# Reshaping a nanobody against a BrnT family toxin

The target is a BrnT family toxin from an unclassified Acidiphilium.

Target sequence: MIFEWNEAKRERVLTERGIDFLDLAASLFDGRAVITMPSRRGDEERFITIGLIEGRSFALVWVRRDEAIRLITARRARDGEERTYRTVHG

Starting nanobody, numbered sequentially rather than by an antibody scheme: QVQLVESGGGLVQAGGSLTLSCVASGRTFSILAMGWFRQAPGKEREFVAAIDWIVGRTNYADSVKGRFTISRDDAKNTVYLQMNSLKPEETAVYYCAASRIQVNVPLISIYSYWGQGTQVTVSS

Predicted complex (target, then binder):
């Protein structure tokens, strides 16, 4: 798994939200139960991955590249996203 | 829009092997999972195997574990199903399917693109 990102964006999200989305991506793609769905933003299709880490739900936003995942941002999951996750995974 | 074209079906004797292929075309970068389902006459379509694009995680129906292998070739936008030690009860139409959603469980409802199917007949 190859990750790409904008470092200034990673630092800003970490400062503003307390979330290091690179660490989050490594955790969400470690084999744990997740749900990934498309997001309708602009011309390029984005994806949102929802998963739990230590009982807290997170959303990771990324786009597909040829052989990589480009990380865009991260946040806490919204209530509807968490409900969707729990419907699928319990 | 995504189009899926299966190939490789046919007649095979019990205990034999067969490889199915599915080529995806169109907006393939939107696809996060591809899989195989099958439907025997008079029965519901059932999950066989799936593979995701993200980490290459595979899932198999219990009835085929150890005998079937799903794999992908991203450069060709193709998934393969290698079927070994085939049994007569595996006679069915095999369908390739694709999804813009990935989950870690086999859910037919997330698959929105389907091929036309390829017949596999296993004679005893």
């Amino acid at each position: 798994m190859i990750f790409e990102w904008n470092e200034a964006k990673r630092e800003r999200v970490l400062t503003e939200r307390g979330i290091d989305f690179l660490d989050l991506a490594a955790s969400l793609f470690d084999g744990r139960a997740v749900i990934t769905m498309p997001s309708r933003r602009g011309d390029e299709e984005r994806f949102i991955t929802i998963g739990l880490i230590e009982g807290r739900s997170f959303a990771l936003v990324w786009v597909r590249r040829d052989e990589a995942i480009r990380l865009i941002t991260a946040r806490r999951a919204r209530d509807g996203e968490e409900r969707t996750y729990r419907t699928v995974h319990g | 829009q995504v189009q899926l074209v299966e190939s490789g079906g046919g007649l095979v004797q019990a205990g034999g092997s067969l490889t199915l292929s599915c080529v995806a075309s169109g907006r393939t970068f939107s696809i996060l999972a591809m899989g195989w389902f099958r439907q025997a006459p008079g029965k519901e379509r059932e999950f066989v195997a799936a593979i995701d694009w993200i980490v290459g995680r595979t899932n198999y129906a219990d009835s085929v574990k150890g005998r079937f292998t799903i794999s992908r070739d991203d450069a060709k936008n193709t998934v393969y199903l290698q079927m070994n030690s085939l049994k007569p009860e595996e006679t069915a139409v095999y369908y390739c399917a694709a999804s813009r959603i990935q989950v870690n469980v086999p859910l037919i409802s997330i698959y929105s693109y389907w091929g036309q199917g390829t017949q596999v007949t296993v004679s005893s």

Every structure and binding outcome described here comes from computation, not measurement.

## Step 1. Positions 31 and 32

I31V with L32N: a far worse predicted binder than the starting design. In the original CDR1, Ile31 makes a backbone hydrogen bond to target Arg64, and Leu32 rests against target Thr36 and Phe47. The variant cannot be placed reliably on the target. Putting a polar amide against an aromatic ring is a plausible cost, though the two substitutions are not separated. Both are dropped.

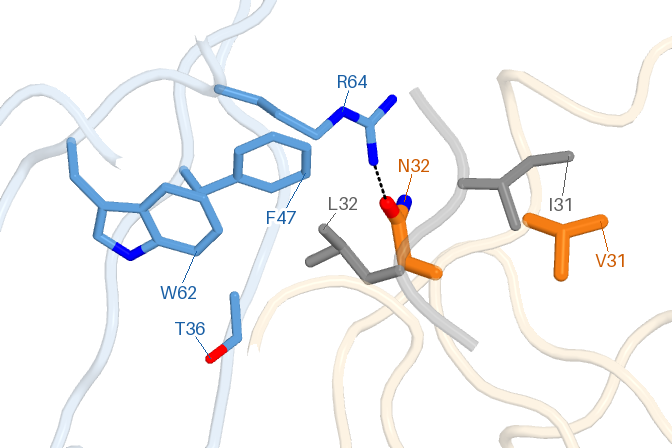
L32N and I31V near target Thr36, Phe47, Trp62 and Arg64, with old side chains in gray, new ones in orange and target residues in blue. In every panel, a dashed line is a polar contact in that particular model; some don't hold up in repeat predictions, and the text doesn't count them.

## Step 2. Positions 28, 33 and 54

With T28I, A33L and I54L, the predicted association seems to improve. In CDR2, Leu54 keeps the contacts Ile54 had with target Phe29 and Trp62, a natural setting for a hydrocarbon side chain, but leaves Thr36. In CDR1, position 28 only grazes target Arg64 and position 33 makes no lasting contact, before or after. Binder Asn104 loses its hydrogen bond to the target's Val34 backbone. These contacts do not explain the gain, and all three substitutions go forward together.

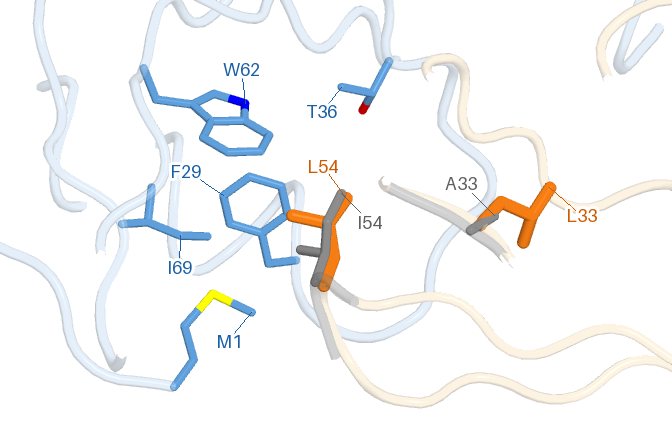
I54L and A33L, shown with target Met1, Phe29, Thr36, Trp62 and Ile69.

## Step 3. Position 102

Q102V is evaluated next, and this binder is predicted to bind far more weakly than the best design so far. Gln102, in CDR3, forms a backbone-to-backbone hydrogen bond with Thr36 on a target strand. Valine has the same backbone groups, yet no dependable complex emerges. The side chain evidently matters too, perhaps through its polarity or its effect on loop shape. Gln102 stays.

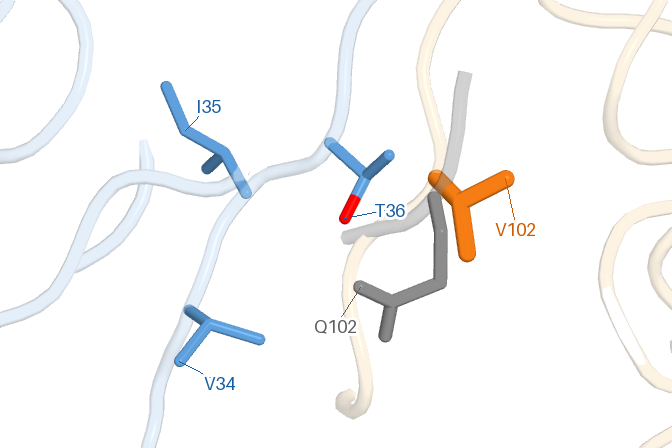
Q102V beside target Val34, Ile35 and Thr36.

## Step 4. Positions 54, 55 and 104

L54F, V55T and N104F: a much worse binder, by prediction. Beforehand, Leu54 and Val55 both lean on target Phe29, with Leu54 also meeting Trp62. Asn104 in CDR3 lies against target Ala33 and His89 and hydrogen-bonds to the Arg32 backbone. Afterward, the binder's placement is uncertain. The new rings may crowd the interface, or threonine's hydroxyl may suit Phe29 poorly. None of the three is kept.

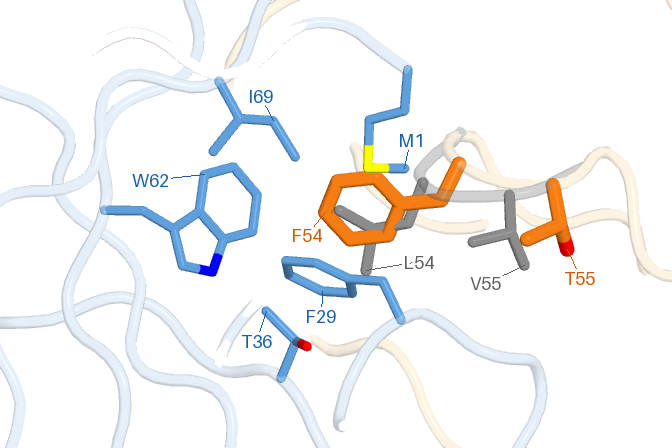
L54F and V55T, shown with target Met1, Phe29, Thr36, Trp62 and Ile69.

## Step 5. Position 57

With R57G, the modelled association appears to strengthen. Arg57 in CDR2 donates a hydrogen bond to the backbone of target Gly31, whereas glycine has no stable contact. Meanwhile, binder Asn104 shifts its hydrogen bond from the target's Arg32 backbone to that of Val34. Removing a long, positive side chain near target Arg32 may let the loops settle better, outweighing the lost bond. R57G is carried forward.

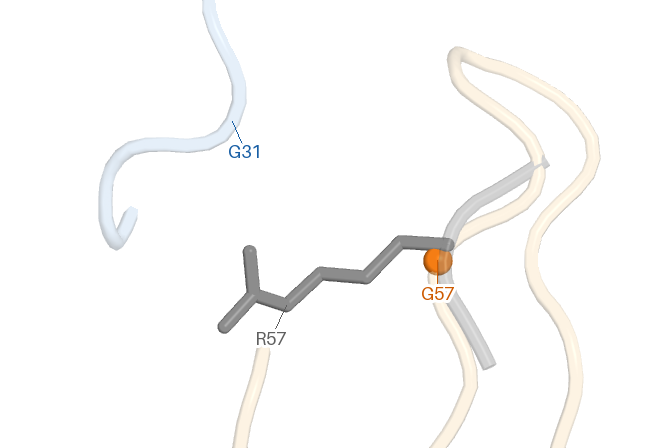
R57G near target Gly31.

## Step 6. Positions 29 and 109

Evaluated together, F29S and S109E give a binder expected to bind more strongly than the best design so far. In CDR1, the binder's Phe29 lies against target Arg64, while Ser29 makes a backbone hydrogen bond to it. Position 109 in CDR3 has no persistent contact either way. Elsewhere, binder Gln102 adds a hydrogen bond to target Thr36 and binder Val105 reaches target His89, while binder Ser30 loses its bond to target Glu45.

A smaller residue may let the CDR1 backbone approach Arg64, and glutamate might complement this arginine-rich target from a distance. Neither can be credited alone, and both are kept.

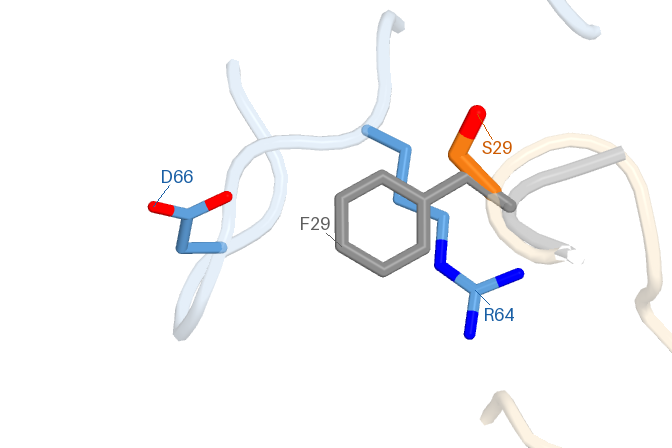
F29S beside target Arg64 and Asp66.

## Step 7. Positions 29 and 104

S29T with N104R: a far poorer predicted binder. Thr29 preserves the backbone bond to target Arg64. Arg104, however, gives up asparagine's contacts with target Ala33, His89 and the Val34 backbone, touching Gly31 instead. The extra Gln102 bond and the Val105 contact from step 6 also disappear, although binder Leu54 regains target Thr36. This pattern suggests that arginine is too long for the site and unsettles CDR3. The pair is discarded.

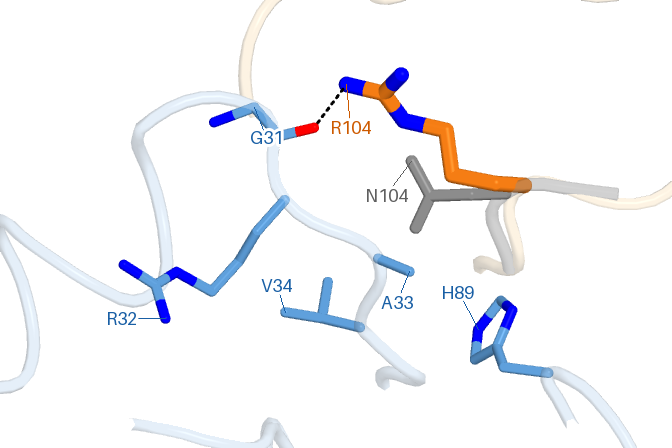
N104R among target Gly31, Arg32, Ala33, Val34 and His89.

## Step 8. Positions 28 and 104

With I28P and N104L, the computed association seems to deteriorate. Pro28 skims target Arg64 just as Ile28 does. Leu104 is close to asparagine in size but has no side-chain group for hydrogen bonding, and it loses steady hold of the target. Binder Val105 slides from target His89 to Val88. The missing amide is a likely cause, though proline could also strain CDR1. Neither substitution is retained.

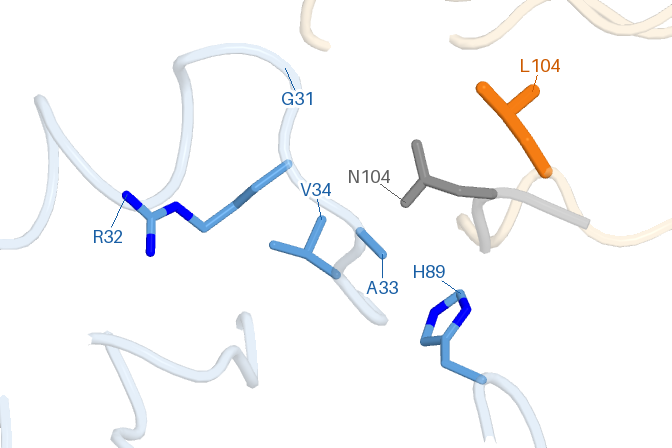
N104L among target Gly31, Arg32, Ala33, Val34 and His89.

## Step 9. Position 32

L32I is evaluated alone, and predicted binding is far weaker than for the best design so far. Isoleucine meets the same target residues as leucine, Thr36 and Phe47, but its neighbors rearrange. Binder Leu54 moves from target Phe29 to Thr36, and Gln102 loses its extra bond to Thr36. New contacts from binder Ser29 to target Glu45 and binder Val55 to target Met1 do not compensate. Isoleucine branches closer to the backbone, so this site probably selects for shape as well as hydrophobicity. Leu32 stays.

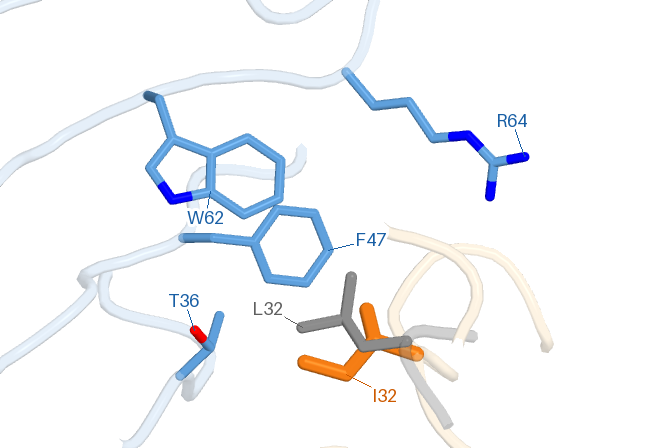
L32I against target Thr36 and Phe47, with Trp62 and Arg64 also shown.

## Step 10. Position 100

R100Y: a much worse binder in the prediction. Both side chains lie against target Pro38, but tyrosine lacks the charge that lets Arg100 in CDR3 form a salt bridge with target Glu45 in the starting design. Further away, binder Trp53 loses target Arg64 and Ile69, and Gln102 loses its extra bond to Thr36. Binder Ser30, Leu54 and Val55 pick up target Glu45, Thr36 and Met1, respectively. Such scattered changes suggest that arginine helps orient the whole binder, and it is retained.

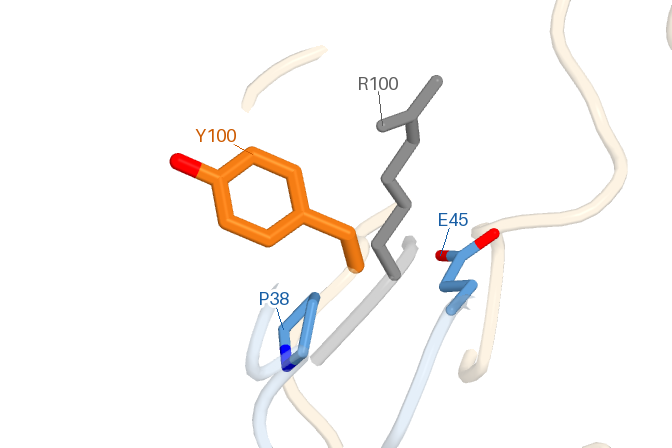
R100Y beside target Pro38 and Glu45.

## Step 11. Positions 28, 29 and 103

With I28A, S29W and V103L, the predicted association appears to weaken. Position 28 remains marginal, while Trp29 keeps the backbone bond to target Arg64 and adds contact with Glu45. In CDR3, Leu103 touches target Ile35 and Val88, as valine does. However, binder Val105 and Leu107 lose His89 and Val88 on the target helix, and Gln102 loses its extra bond to Thr36. The larger leucine may push the loop outward, but tryptophan or alanine could share responsibility. All three are dropped.

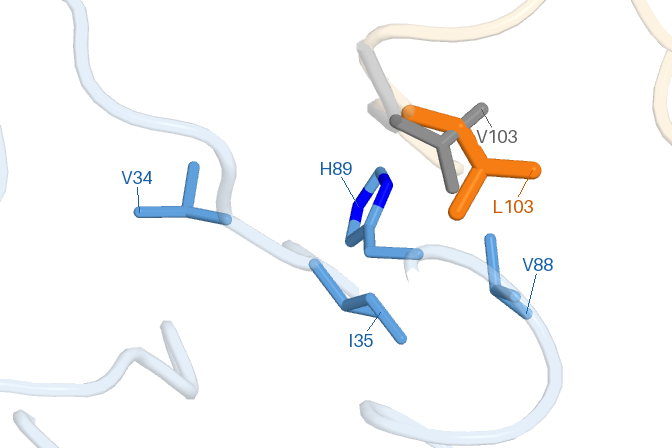
V103L among target Val34, Ile35, Val88 and His89.

## Step 12. Position 29

S29T is evaluated by itself, and this binder is predicted to bind more strongly than the best design so far. The backbone hydrogen bond to target Arg64 is unchanged, so the contacts offer no explanation. Threonine's extra methyl group may steady CDR1. The result also points to N104R as the damaging substitution in step 7. S29T is carried forward.

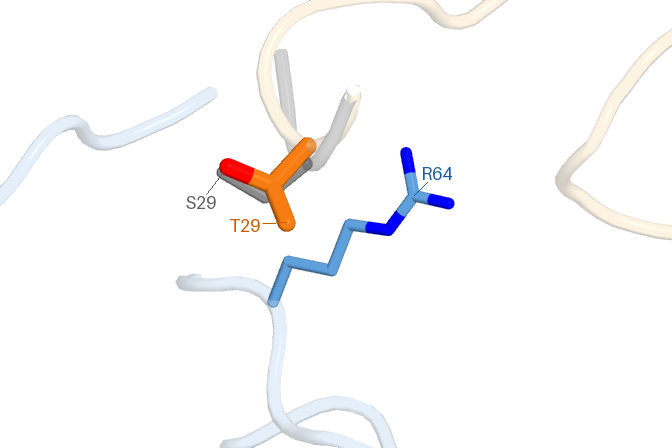
S29T beside target Arg64.

## Step 13. Positions 32 and 53

L32I with W53L: a far worse computed binder. Leu32 normally meets target Thr36 and Phe47, while the broad ring of Trp53 in CDR2 spans target Trp62, Arg64 and Ile69. The variant has no trustworthy bound arrangement. Leucine probably cannot cover that surface, but L32I is already very costly alone, so the effect of W53L remains uncertain. Both are rejected.

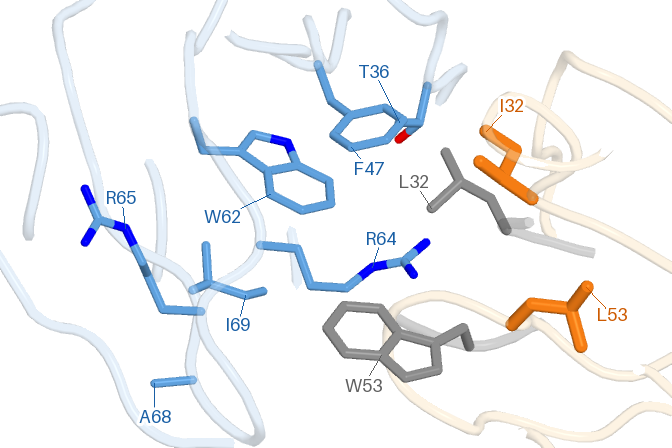
L32I and W53L, shown with target Thr36, Phe47, Trp62, Arg64 and Ile69.

## Step 14. Position 104

With N104M, the modelled association seems to decline. Methionine maintains none of asparagine's contacts with target Ala33, Val34 and His89. Binder Val103 also loses target Ile35, and Val105 trades target His89 for Val88. This single substitution supports the idea that a short amide, bonded to the target backbone, holds this part of CDR3 in place. Asn104 stays.

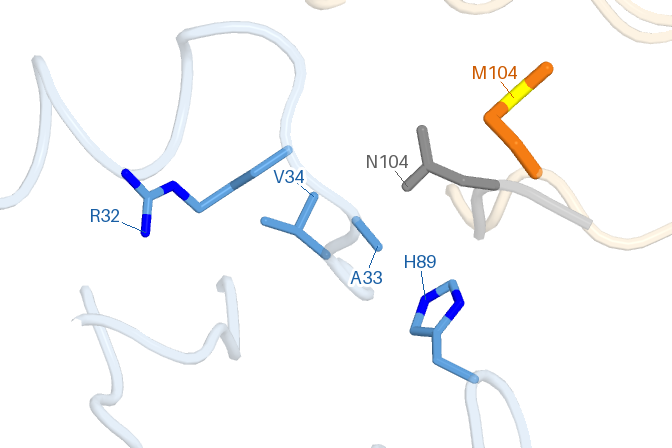
N104M near target Arg32, Ala33, Val34 and His89.

## Step 15. Positions 27, 32 and 104

Evaluated as a set, R27K, L32M and N104Q are predicted to bind far more weakly than the best design so far. Arg27 in CDR1 forms a salt bridge with target Glu45, which the shorter lysine fails to maintain. Met32 keeps target Thr36 and Phe47 and extends to Trp62 and Arg64. Gln104 still touches target Ala33, but bonds to the Arg32 backbone instead of Val34, and both it and binder Val105 lose target His89. Any of these changes could contribute, and none is kept.

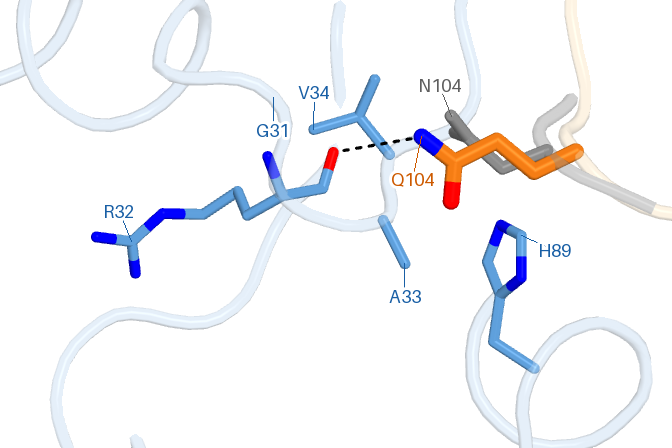
N104Q among target Gly31, Arg32, Ala33, Val34 and His89.

## Step 16. Position 107

L107I: essentially no change in predicted binding. Either side chain at this CDR3 position rests on Val88 in the target helix. The same swap is very costly at position 32, so this contact appears less particular about shape. With no clear gain, Leu107 remains.

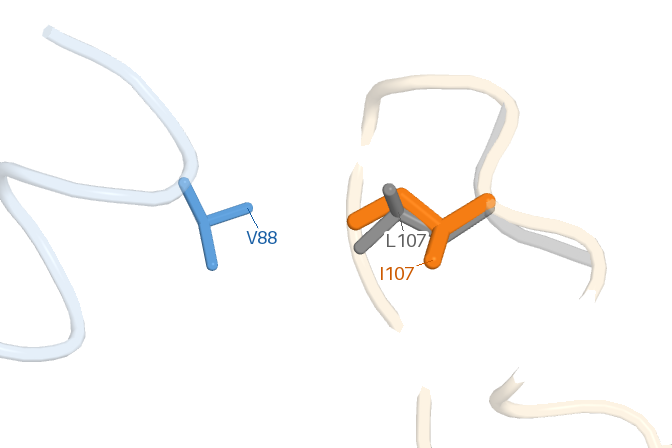
L107I against target Val88.

## Step 17. Positions 27, 104 and 107

With R27K, N104D and L107I, the predicted association seems to deteriorate sharply. Lys27 only brushes target Glu45, forfeiting the salt bridge. Asp104 has asparagine's shape, but its carboxylate cannot donate a hydrogen bond to a backbone carbonyl, and it makes only fleeting contact with target Ala33, Val34 and His89. Ile107 keeps target Val88, and binder Ile101 gains target Ile35. Since L107I alone is about neutral, the loss probably comes from R27K, N104D or both. The set is dropped.

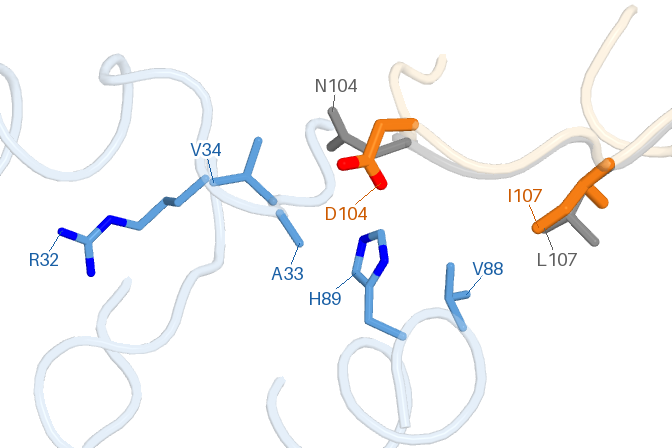
N104D and L107I, shown with target Arg32, Ala33, Val34, Val88 and His89.

## The best design and what the target favors

The best design overall comes from step 12 and carries T28I, F29T, A33L, I54L, R57G and S109E. It is predicted to bind far better than the starting nanobody, with a confidently modelled interface.

Final sequence: QVQLVESGGGLVQAGGSLTLSCVASGRITSILLMGWFRQAPGKEREFVAAIDWLVGGTNYADSVKGRFTISRDDAKNTVYLQMNSLKPEETAVYYCAASRIQVNVPLIEIYSYWGQGTQVTVSS

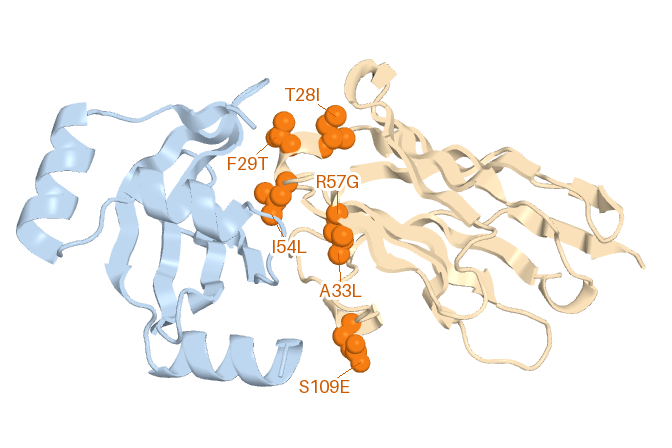
The final complex, with the target in pale blue, the binder in pale orange and side chains that differ from the start as orange spheres.

The predictions favor well-fitted hydrophobic side chains over the target's strands and neighboring helices. Binder Leu32 covers target Thr36 and Phe47, and even isoleucine is a poor substitute. Binder Trp53 spans target Trp62, Arg64 and Ile69, with Leu54 and Val55 against target Phe29. In CDR3, Ile101, Val103, Val105 and Leu107 line target Met37, Ile35, His89 and Val88, and position 107 accepts either leucine or isoleucine.

Among polar contacts, the models favor binder Gln102 paired with target Thr36, and Asn104 bonded to the target's Val34 backbone. Binder Arg27 and Arg100 form salt bridges with target Glu45, while Thr29 and Ile31 hold target Arg64 through backbone hydrogen bonds. Threonine is preferred to serine at binder position 29, and glycine to arginine at 57.

The predictions argue against valine at binder position 102, tyrosine at 100, and replacing Leu32 or Asn104. Every design that changes either of those last two fares worse, though often alongside other substitutions. Lysine at 27 is also suspect, but is never tested alone.